# Side-chain swaps in a minibinder for a Rieske domain-containing protein

The target, a Rieske domain-containing protein from Parabacteroides: MKMRKVLFLISLLISFSCTQTEDNYFPSYRVNLELDLTFEDKALNEQMAYKTYIAGQTSGLAASELTGFGGVLVYHGLTGIAAYDLACPYEQKRSIRIEVDSTKLYAICPECGSTFNIWEGTGTHISGPATRGLKIYSTIQTGNKIIVTN

The starting 70-residue minibinder: DLKRDILLLVLKRKRGLSSASTTTSRIREYLRENPSPEARERVRRLIREALAITGTSTSMFEYIYNEVTD

In silico complex, binder last:
Amino acid sequence: MKMRKVLFLISLLISFSCTQTEDNYFPSYRVNLELDLTFEDKALNEQMAYKTYIAGQTSGLAASELTGFGGVLVYHGLTGIAAYDLACPYEQKRSIRIEVDSTKLYAICPECGSTFNIWEGTGTHISGPATRGLKIYSTIQTGNKIIVTN
Amino acid sequence: DLKRDILLLVLKRKRGLSSASTTTSRIREYLRENPSPEARERVRRLIREALAITGTSTSMFEYIYNEVTD
């Protein structure tokens, strides 16, 4: 009957959503960054520009600013600014961070060689041993200020 | 940067974005400022590289090249 088949399909979709929630297998640490596109973070106004933020390493971070598990990569893609955790989802270590490649379109883990799409805003896995993409954080823009949060 | 602009144009056309037209204008300006066979060959090479880098069909070459040279 149509109703039972629809409920079964909806249940399968809900299962995929739960599975996607389970796909985050490094700890969720808080992210809170405030970016200023008029001065400190002005370079991010250019498409394909990027900046990395690692608490305890990146100068100029306020004590209240939090950078997740491995740090935050902020990237200006085709449709806006995106934010990803720097930690490789395969290695799952705070100190093993993806790096932006020479084309500025992809990120690569230097340990396992996994590659990810960073230009589209999704962090999608492309190749290598990782089974999931980069962890994505929310970006909220108000004028020339961007809040990166989770 | 000409390589960046050509990459962006290919991606914007791949996604069907209207902002591609401003990228086209910047590349056309480069060719106006550099009216030589060498500059045109550089643009052709960069388009081929961009198609490979982005995984975009090589059939798009003529479309992209004609757009920036018109």
């Amino acid at each position: 009957m149509k109703m039972r088949k629809v409920l079964f399909l909806i249940s399968l979709l809900i299962s995929f959503s739960c599975t996607q929630t389970e796909d985050n297998y490094f700890p969720s640490y808080r992210v809170n960054l405030e970016l200023d596109l008029t001065f400190e973070d002005k370079a991010l106004n250019e498409q394909m520009a990027y900046k990395t933020y690692i608490a305890g390493q990146t100068s100029g971070l306020a004590a209240s600013e939090l950078t997740g598990f491995g740090g935050v990569l902020v990237y200006h893609g085709l449709t806006g600014i995106a934010a990803y955790d720097l930690a490789c989802p395969y290695e799952q270590k705070r100190s093993i961070r993806i790096e932006v490649d020479s084309t500025k379109l992809y990120a690569i883990c230097p340990e396992c060689g996994s590659t990810f799409n960073i230009w589209e805003g999704t962090g999608t896995h492309i190749s290598g041993p990782a089974t999931r993409g980069l962890k994505i954080y929310s970006t909220i823009q108000t004028g020339n200020k961007i809040i990166v949060t989770n | 940067d000409l390589k960046r602009d050509i990459l962006l144009l290919v991606l914007k056309r791949k996604r069907g974005l209207s902002s591609a037209s401003t990228t086209t204008s910047r590349i056309r300006e480069y060719l106006r400022e550099n009216p030589s066979p060498e500059a045109r060959e550089r643009v052709r090479r960069l388009i081929r590289e961009a198609l490979a880098i982005t995984g975009t069909s090589t059939s798009m070459f003529e479309y992209i090249y004609n757009e920036v040279t018109d």

The target's site comprises Met48 and Tyr106 on strands, with Glu46, Gln47, Leu78, Thr79, Thr103, Leu105, Trp119 and Glu120 in loops. All structures and outcomes here are computed predictions, unverified by experiment. Every swap is in the binder, and each mutant is built from and compared with the baseline, the best design so far.

## Mutant 1

In helix 1, leucine 8 lies against target Gln47 and Met48, and lysine 12 hydrogen-bonds to Gln47. Does swapping leucine 8 to methionine and lysine 12 to threonine gain binding?

Yes, a gain is predicted, and this becomes the baseline. Met8 keeps leucine's partners, Thr12 loses the hydrogen bond and only grazes target Leu78, and binder Leu7 now meets target Met48. Better nonpolar packing may outweigh the lost bond.

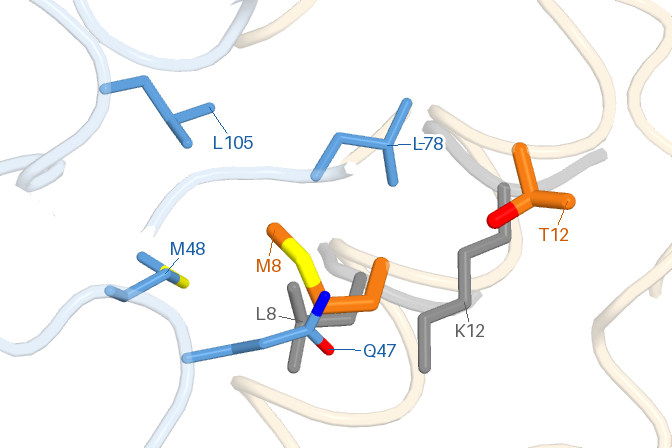
Leucine 8 to methionine and lysine 12 to threonine (old side chains gray, new orange) beside target Gln47, Met48 and Leu78 (blue). Each close-up shows one of several predicted models, with close polar atoms joined by dashes; the text counts only contacts that most of the models share.

## Mutant 2

Methionine 8 touches target Gln47 and Met48; leucine 17, in a loop, touches target Leu78. Do methionine 8 to glutamine and leucine 17 to valine make a better binder?

No, a far poorer one is predicted, with no reliable placement. Glutamine's polarity and valine's shorter reach could each weaken nonpolar packing.

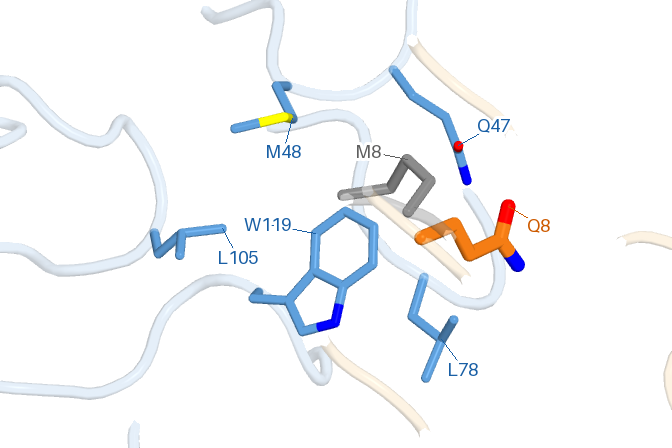
Methionine 8 to glutamine, near target Gln47 and Met48.

## Mutant 3

Leucine 11, in helix 1, nestles among target Leu78, Leu105 and Trp119, and leucine 17 also meets Leu78. Should we worry about leucine 11 to tyrosine with leucine 17 to tryptophan?

Yes, predicted binding worsens greatly, and the pose is uncertain. The rings may be too bulky for spaces that suit leucine.

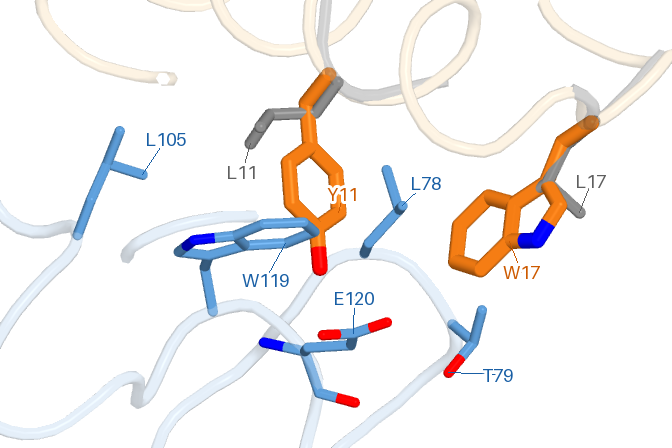
Leucine 11 to tyrosine and leucine 17 to tryptophan, overlaid on the earlier pose near target Leu78 and Trp119.

## Mutant 4

Arginine 4, in helix 1, salt-bridges target Glu46 and touches Met48. Isoleucine 53, in helix 3, contacts target Thr103 and makes a backbone hydrogen bond with Tyr106. Is arginine 4 to methionine with isoleucine 53 to methionine a gain-of-binding mutant?

No, a large loss is predicted, without dependable docking. Met4 cannot pair with a negative charge, and Met53 lacks isoleucine's branched shape; either might matter.

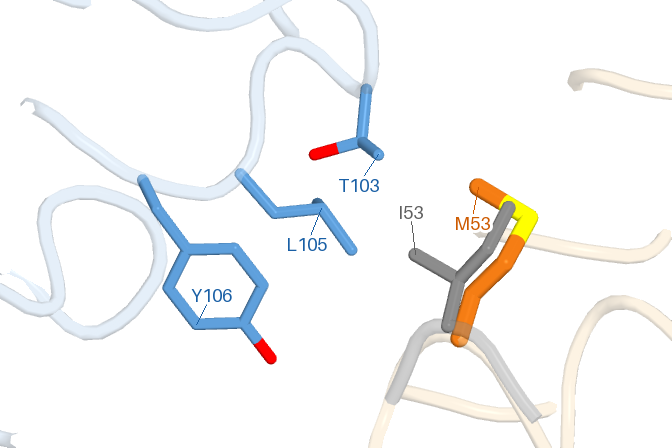
Isoleucine 53 to methionine, near target Thr103, Leu105 and Tyr106.

## Mutant 5

Arginine 15, in helix 1, rests on target Trp119 and salt-bridges Glu120; isoleucine 53 meets target Thr103 and Tyr106. Do arginine 15 to phenylalanine and isoleucine 53 to phenylalanine beat the baseline?

No, predicted binding is much poorer, and the binder finds no clear position. Either rigid ring might crowd the interface.

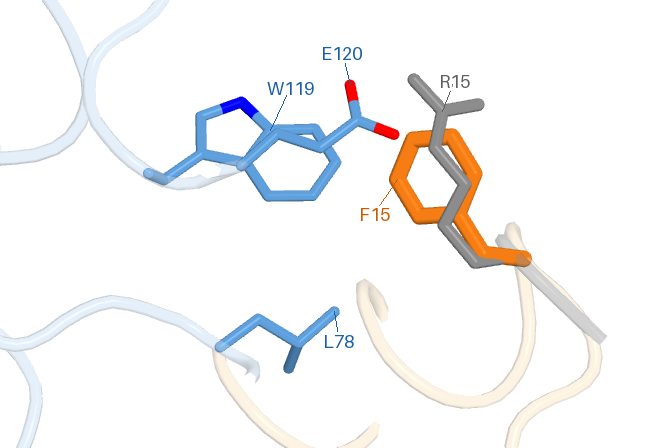
Arginine 15 to phenylalanine, overlaid on the earlier pose near target Trp119 and Glu120.

## Mutant 6

Neither threonine 24, in helix 2, nor serine 57, in a loop, touches the target consistently. Could threonine 24 to isoleucine with serine 57 to isoleucine harm binding?

Yes, it is predicted to worsen. Neither isoleucine makes lasting contact, so the contacts offer no explanation.

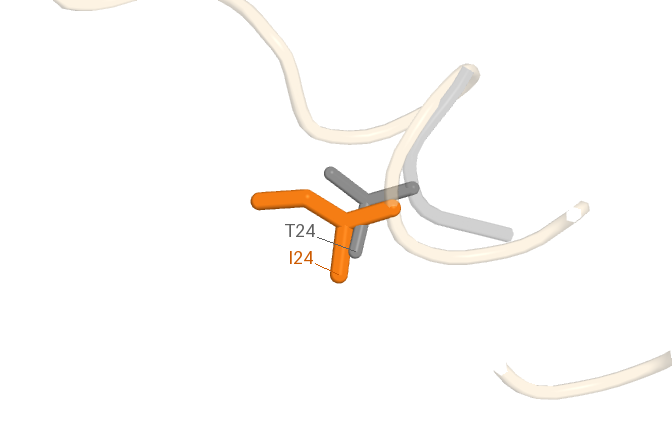
Threonine 24 to isoleucine, with no target residue close enough to draw.

## Mutant 7

Arginine 4 pairs with target Glu46, while leucine 11 contacts target Leu78, Leu105 and Trp119. Do arginine 4 to methionine and leucine 11 to methionine gain binding?

No, the modelled loss is large. Met11 keeps leucine's partners and binder Lys14 picks up target Trp119. Met4 still touches target Met48, but the salt bridge disappears and binder Met8 leaves Met48. The missing charge pair is a plausible cause, though untested alone.

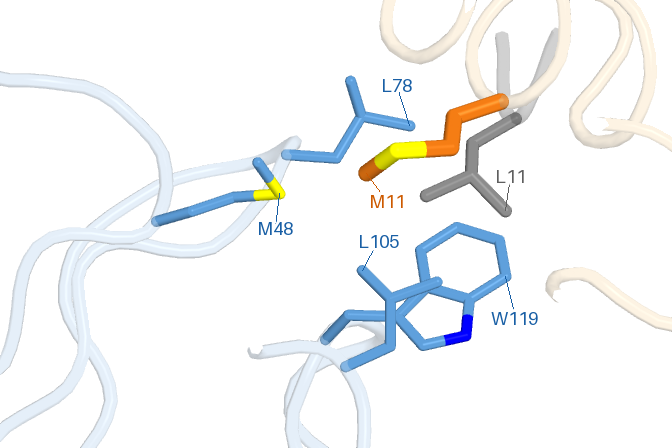
Leucine 11 to methionine, among target Leu78, Leu105 and Trp119.

## Mutant 8

Arginine 4 engages target Glu46 and Met48, and leucine 17 covers target Leu78. Do arginine 4 to methionine and leucine 17 to asparagine give the better binder?

No, it is predicted to be far poorer, with its placement unresolved. Besides removing the charge pair, the swaps put a polar amide where a nonpolar contact was.

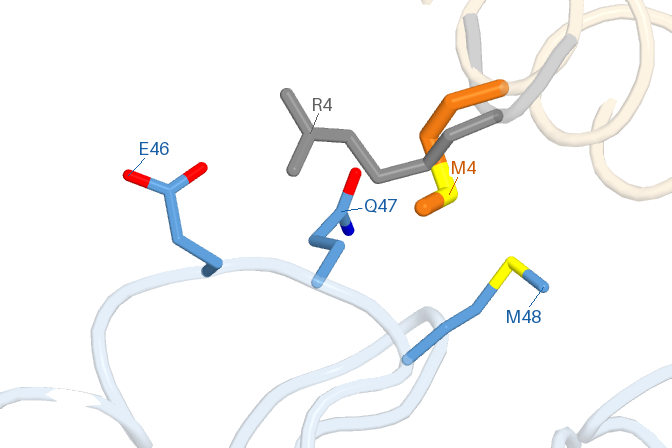
Arginine 4 to methionine, near target Glu46, Gln47 and Met48.

## Mutant 9

Methionine 8 reaches target Gln47 and Met48; isoleucine 53 sits against target Thr103. Are methionine 8 to valine and isoleucine 53 to alanine cause for concern?

Yes, computed binding falls sharply, and no trustworthy pose emerges. Both side chains shrink, probably leaving gaps.

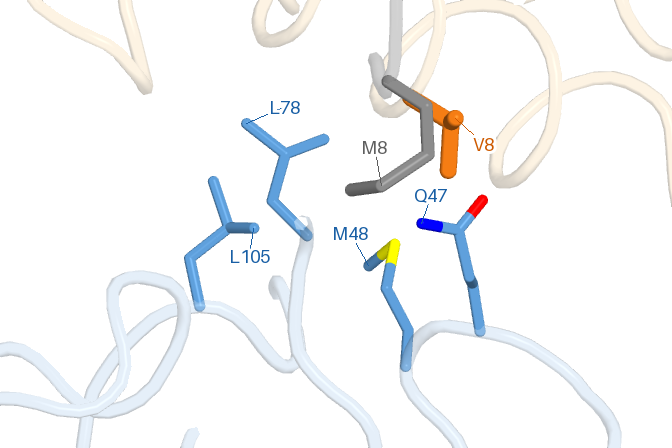
Methionine 8 to valine, near target Gln47 and Met48.

## Mutant 10

Arginine 4 bridges to target Glu46, and threonine 54, in helix 3, brushes target Leu105 and Tyr106. Should arginine 4 to leucine with threonine 54 to phenylalanine count as a gain?

No, it is a large predicted loss with uncertain docking. Leucine also lacks the charge to pair with target Glu46, and Phe54 may need more room than it has.

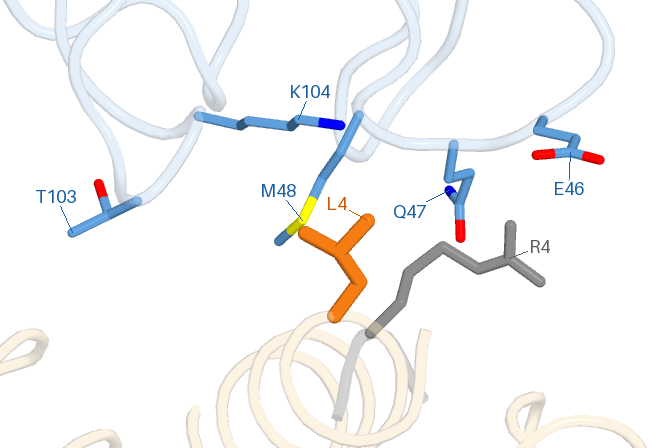
Arginine 4 to leucine, near target Glu46, Gln47 and Met48.

## Mutant 11

Leucine 7, in helix 1, touches target Met48; leucine 11 touches target Leu78, Leu105 and Trp119. Do leucine 7 to tyrosine and leucine 11 to isoleucine outperform the baseline?

No, predicted binding is poorer. Tyr7 adds target Leu105, Ile11 loses it, and binder Met8 gains target Leu78. The contacts alone do not explain the decline, though a polar ring or altered branching may fit less well.

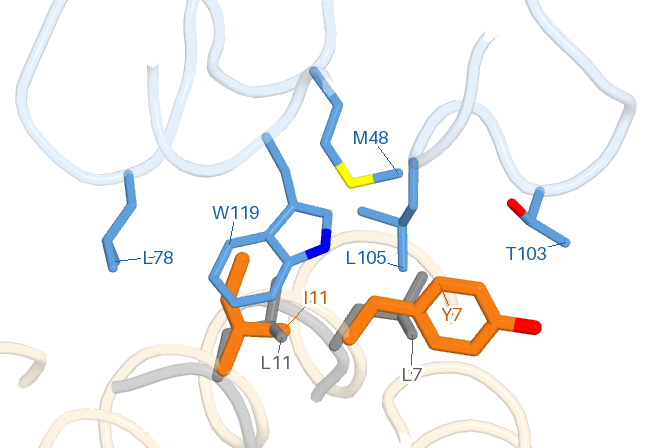
Leucine 7 to tyrosine and leucine 11 to isoleucine, near target Met48, Leu78, Leu105 and Trp119.

## Mutant 12

Methionine 8 lies along target Gln47 and Met48, and isoleucine 53 adjoins target Thr103 and Tyr106. Might methionine 8 to valine with isoleucine 53 to arginine wreck binding?

Yes, it is predicted to worsen severely, with no convincing arrangement. Valine may fall short, while arginine brings a long, charged chain to a compact contact.

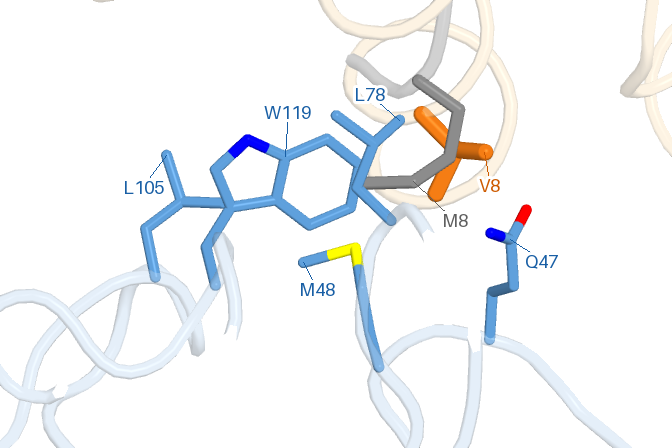
Methionine 8 to valine, beside target Gln47, Met48 and Trp119.

## Mutant 13

Methionine 8 meets target Gln47 and Met48, and leucine 17 leans on target Leu78. Do methionine 8 to alanine and leucine 17 to phenylalanine gain binding?

No, a heavy loss is expected, and the pose is doubtful. Alanine probably offers too little surface, and phenylalanine may be the wrong shape.

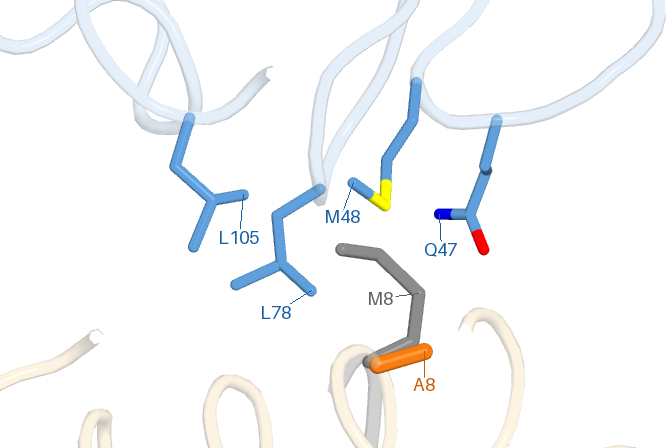
Methionine 8 to alanine, overlaid on the earlier pose near target Gln47 and Met48.

## Mutant 14

Leucine 7 contacts target Met48, and leucine 11 sits among target Leu78, Leu105 and Trp119. Do leucine 7 to glutamate and leucine 11 to methionine make a better binder?

No, a much poorer one is predicted, lacking a settled position. Met11 keeps its contacts in mutant 7, so suspicion falls on Glu7, a charge facing nonpolar target Met48.

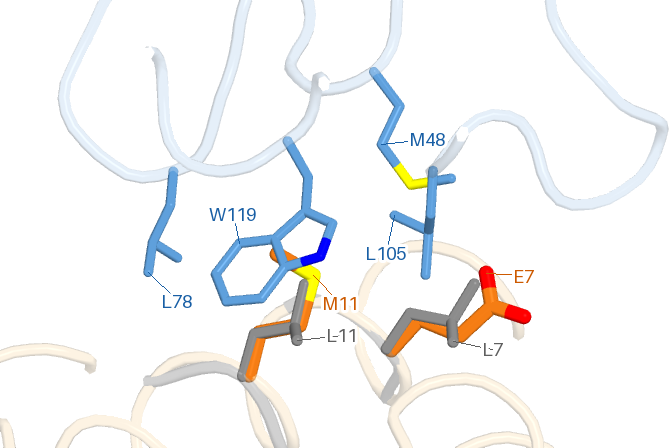
Leucine 7 to glutamate and leucine 11 to methionine, overlaid on the earlier pose near target Met48 and Leu105.

## Mutant 15

Leucine 7 touches target Met48; arginine 15 contacts target Trp119 and salt-bridges Glu120. Should we worry about leucine 7 to isoleucine with arginine 15 to isoleucine?

No, the pair should enhance predicted binding, and it becomes the baseline. Ile7 spans target Met48 and Leu105, while Ile15 gives up the salt bridge and meets target Leu78 and Trp119. Binder Met8 gains target Leu78, and binder Leu11 loses target Leu105. Compact hydrocarbon side chains seem to suit this patch, though neither swap can be credited alone.

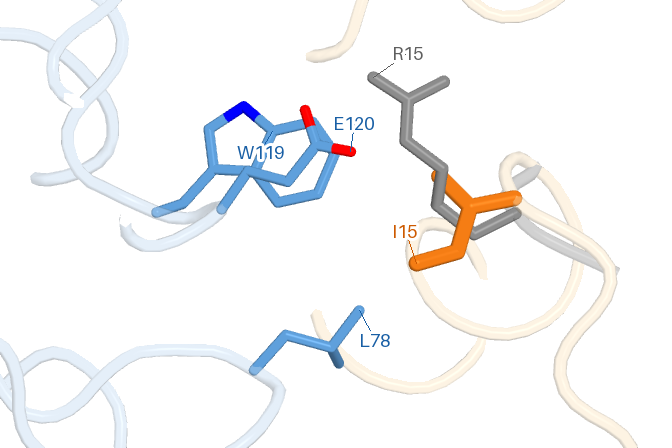
Arginine 15 to isoleucine, near target Leu78, Trp119 and Glu120.

## Mutant 16

Isoleucine 7 covers target Met48 and Leu105; methionine 8 touches target Gln47, Met48 and Leu78. Is isoleucine 7 to alanine with methionine 8 to leucine a gain-of-binding mutant?

No, predicted binding drops steeply. Ala7 makes no lasting contact, Leu8 and binder Leu17 lose target Leu78, and binder Arg4 loses target Gln47. Since the starting design accommodates Leu8, the gap at position 7 is the likelier cause.

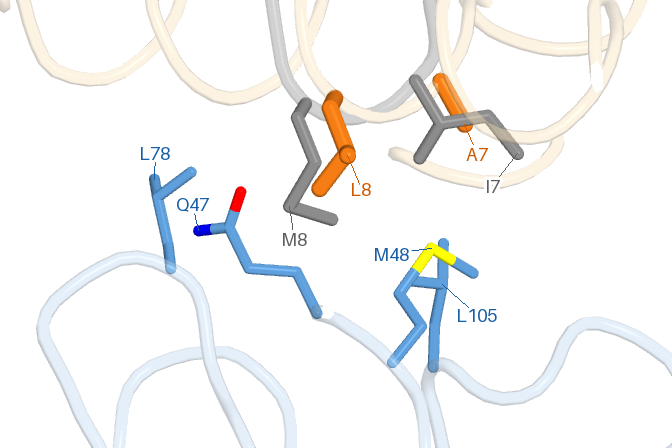
Isoleucine 7 to alanine and methionine 8 to leucine, near target Gln47, Met48, Leu78 and Leu105.

## What this target wants

The best design is mutant 15, carrying Ile7, Met8, Thr12 and Ile15, with a confidently modelled interface and better predicted binding than the start: DLKRDIIMLVLTRKIGLSSASTTTSRIREYLRENPSPEARERVRRLIREALAITGTSTSMFEYIYNEVTD

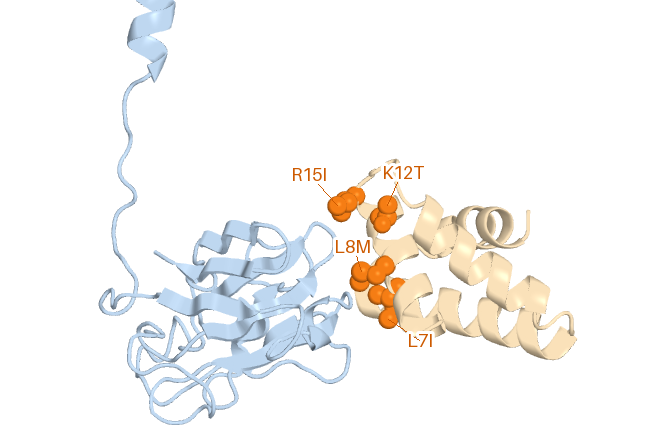
The final complex, with the target pale blue, the binder pale orange and side chains that differ from the start as orange spheres.

The predictions favor medium-sized nonpolar side chains along helix 1 and the following loop. Binder Ile7, Met8, Leu11, Ile15 and Leu17 together cover target Met48, Leu78, Leu105 and Trp119, and binder Lys14 also rests on Trp119. They favor keeping binder Arg4 opposite target Glu46, and binder Ile53 against target Thr103 and Leu105, with its backbone hydrogen bond to Tyr106. The polar bonds from binder positions 12 and 15 appear dispensable.

Because the swaps come in pairs, individual preferences remain inferences. The predictions argue against removing the charge at binder position 4, shrinking positions 7, 8, 17 or 53, and introducing aromatic rings or polar groups into the nonpolar contacts.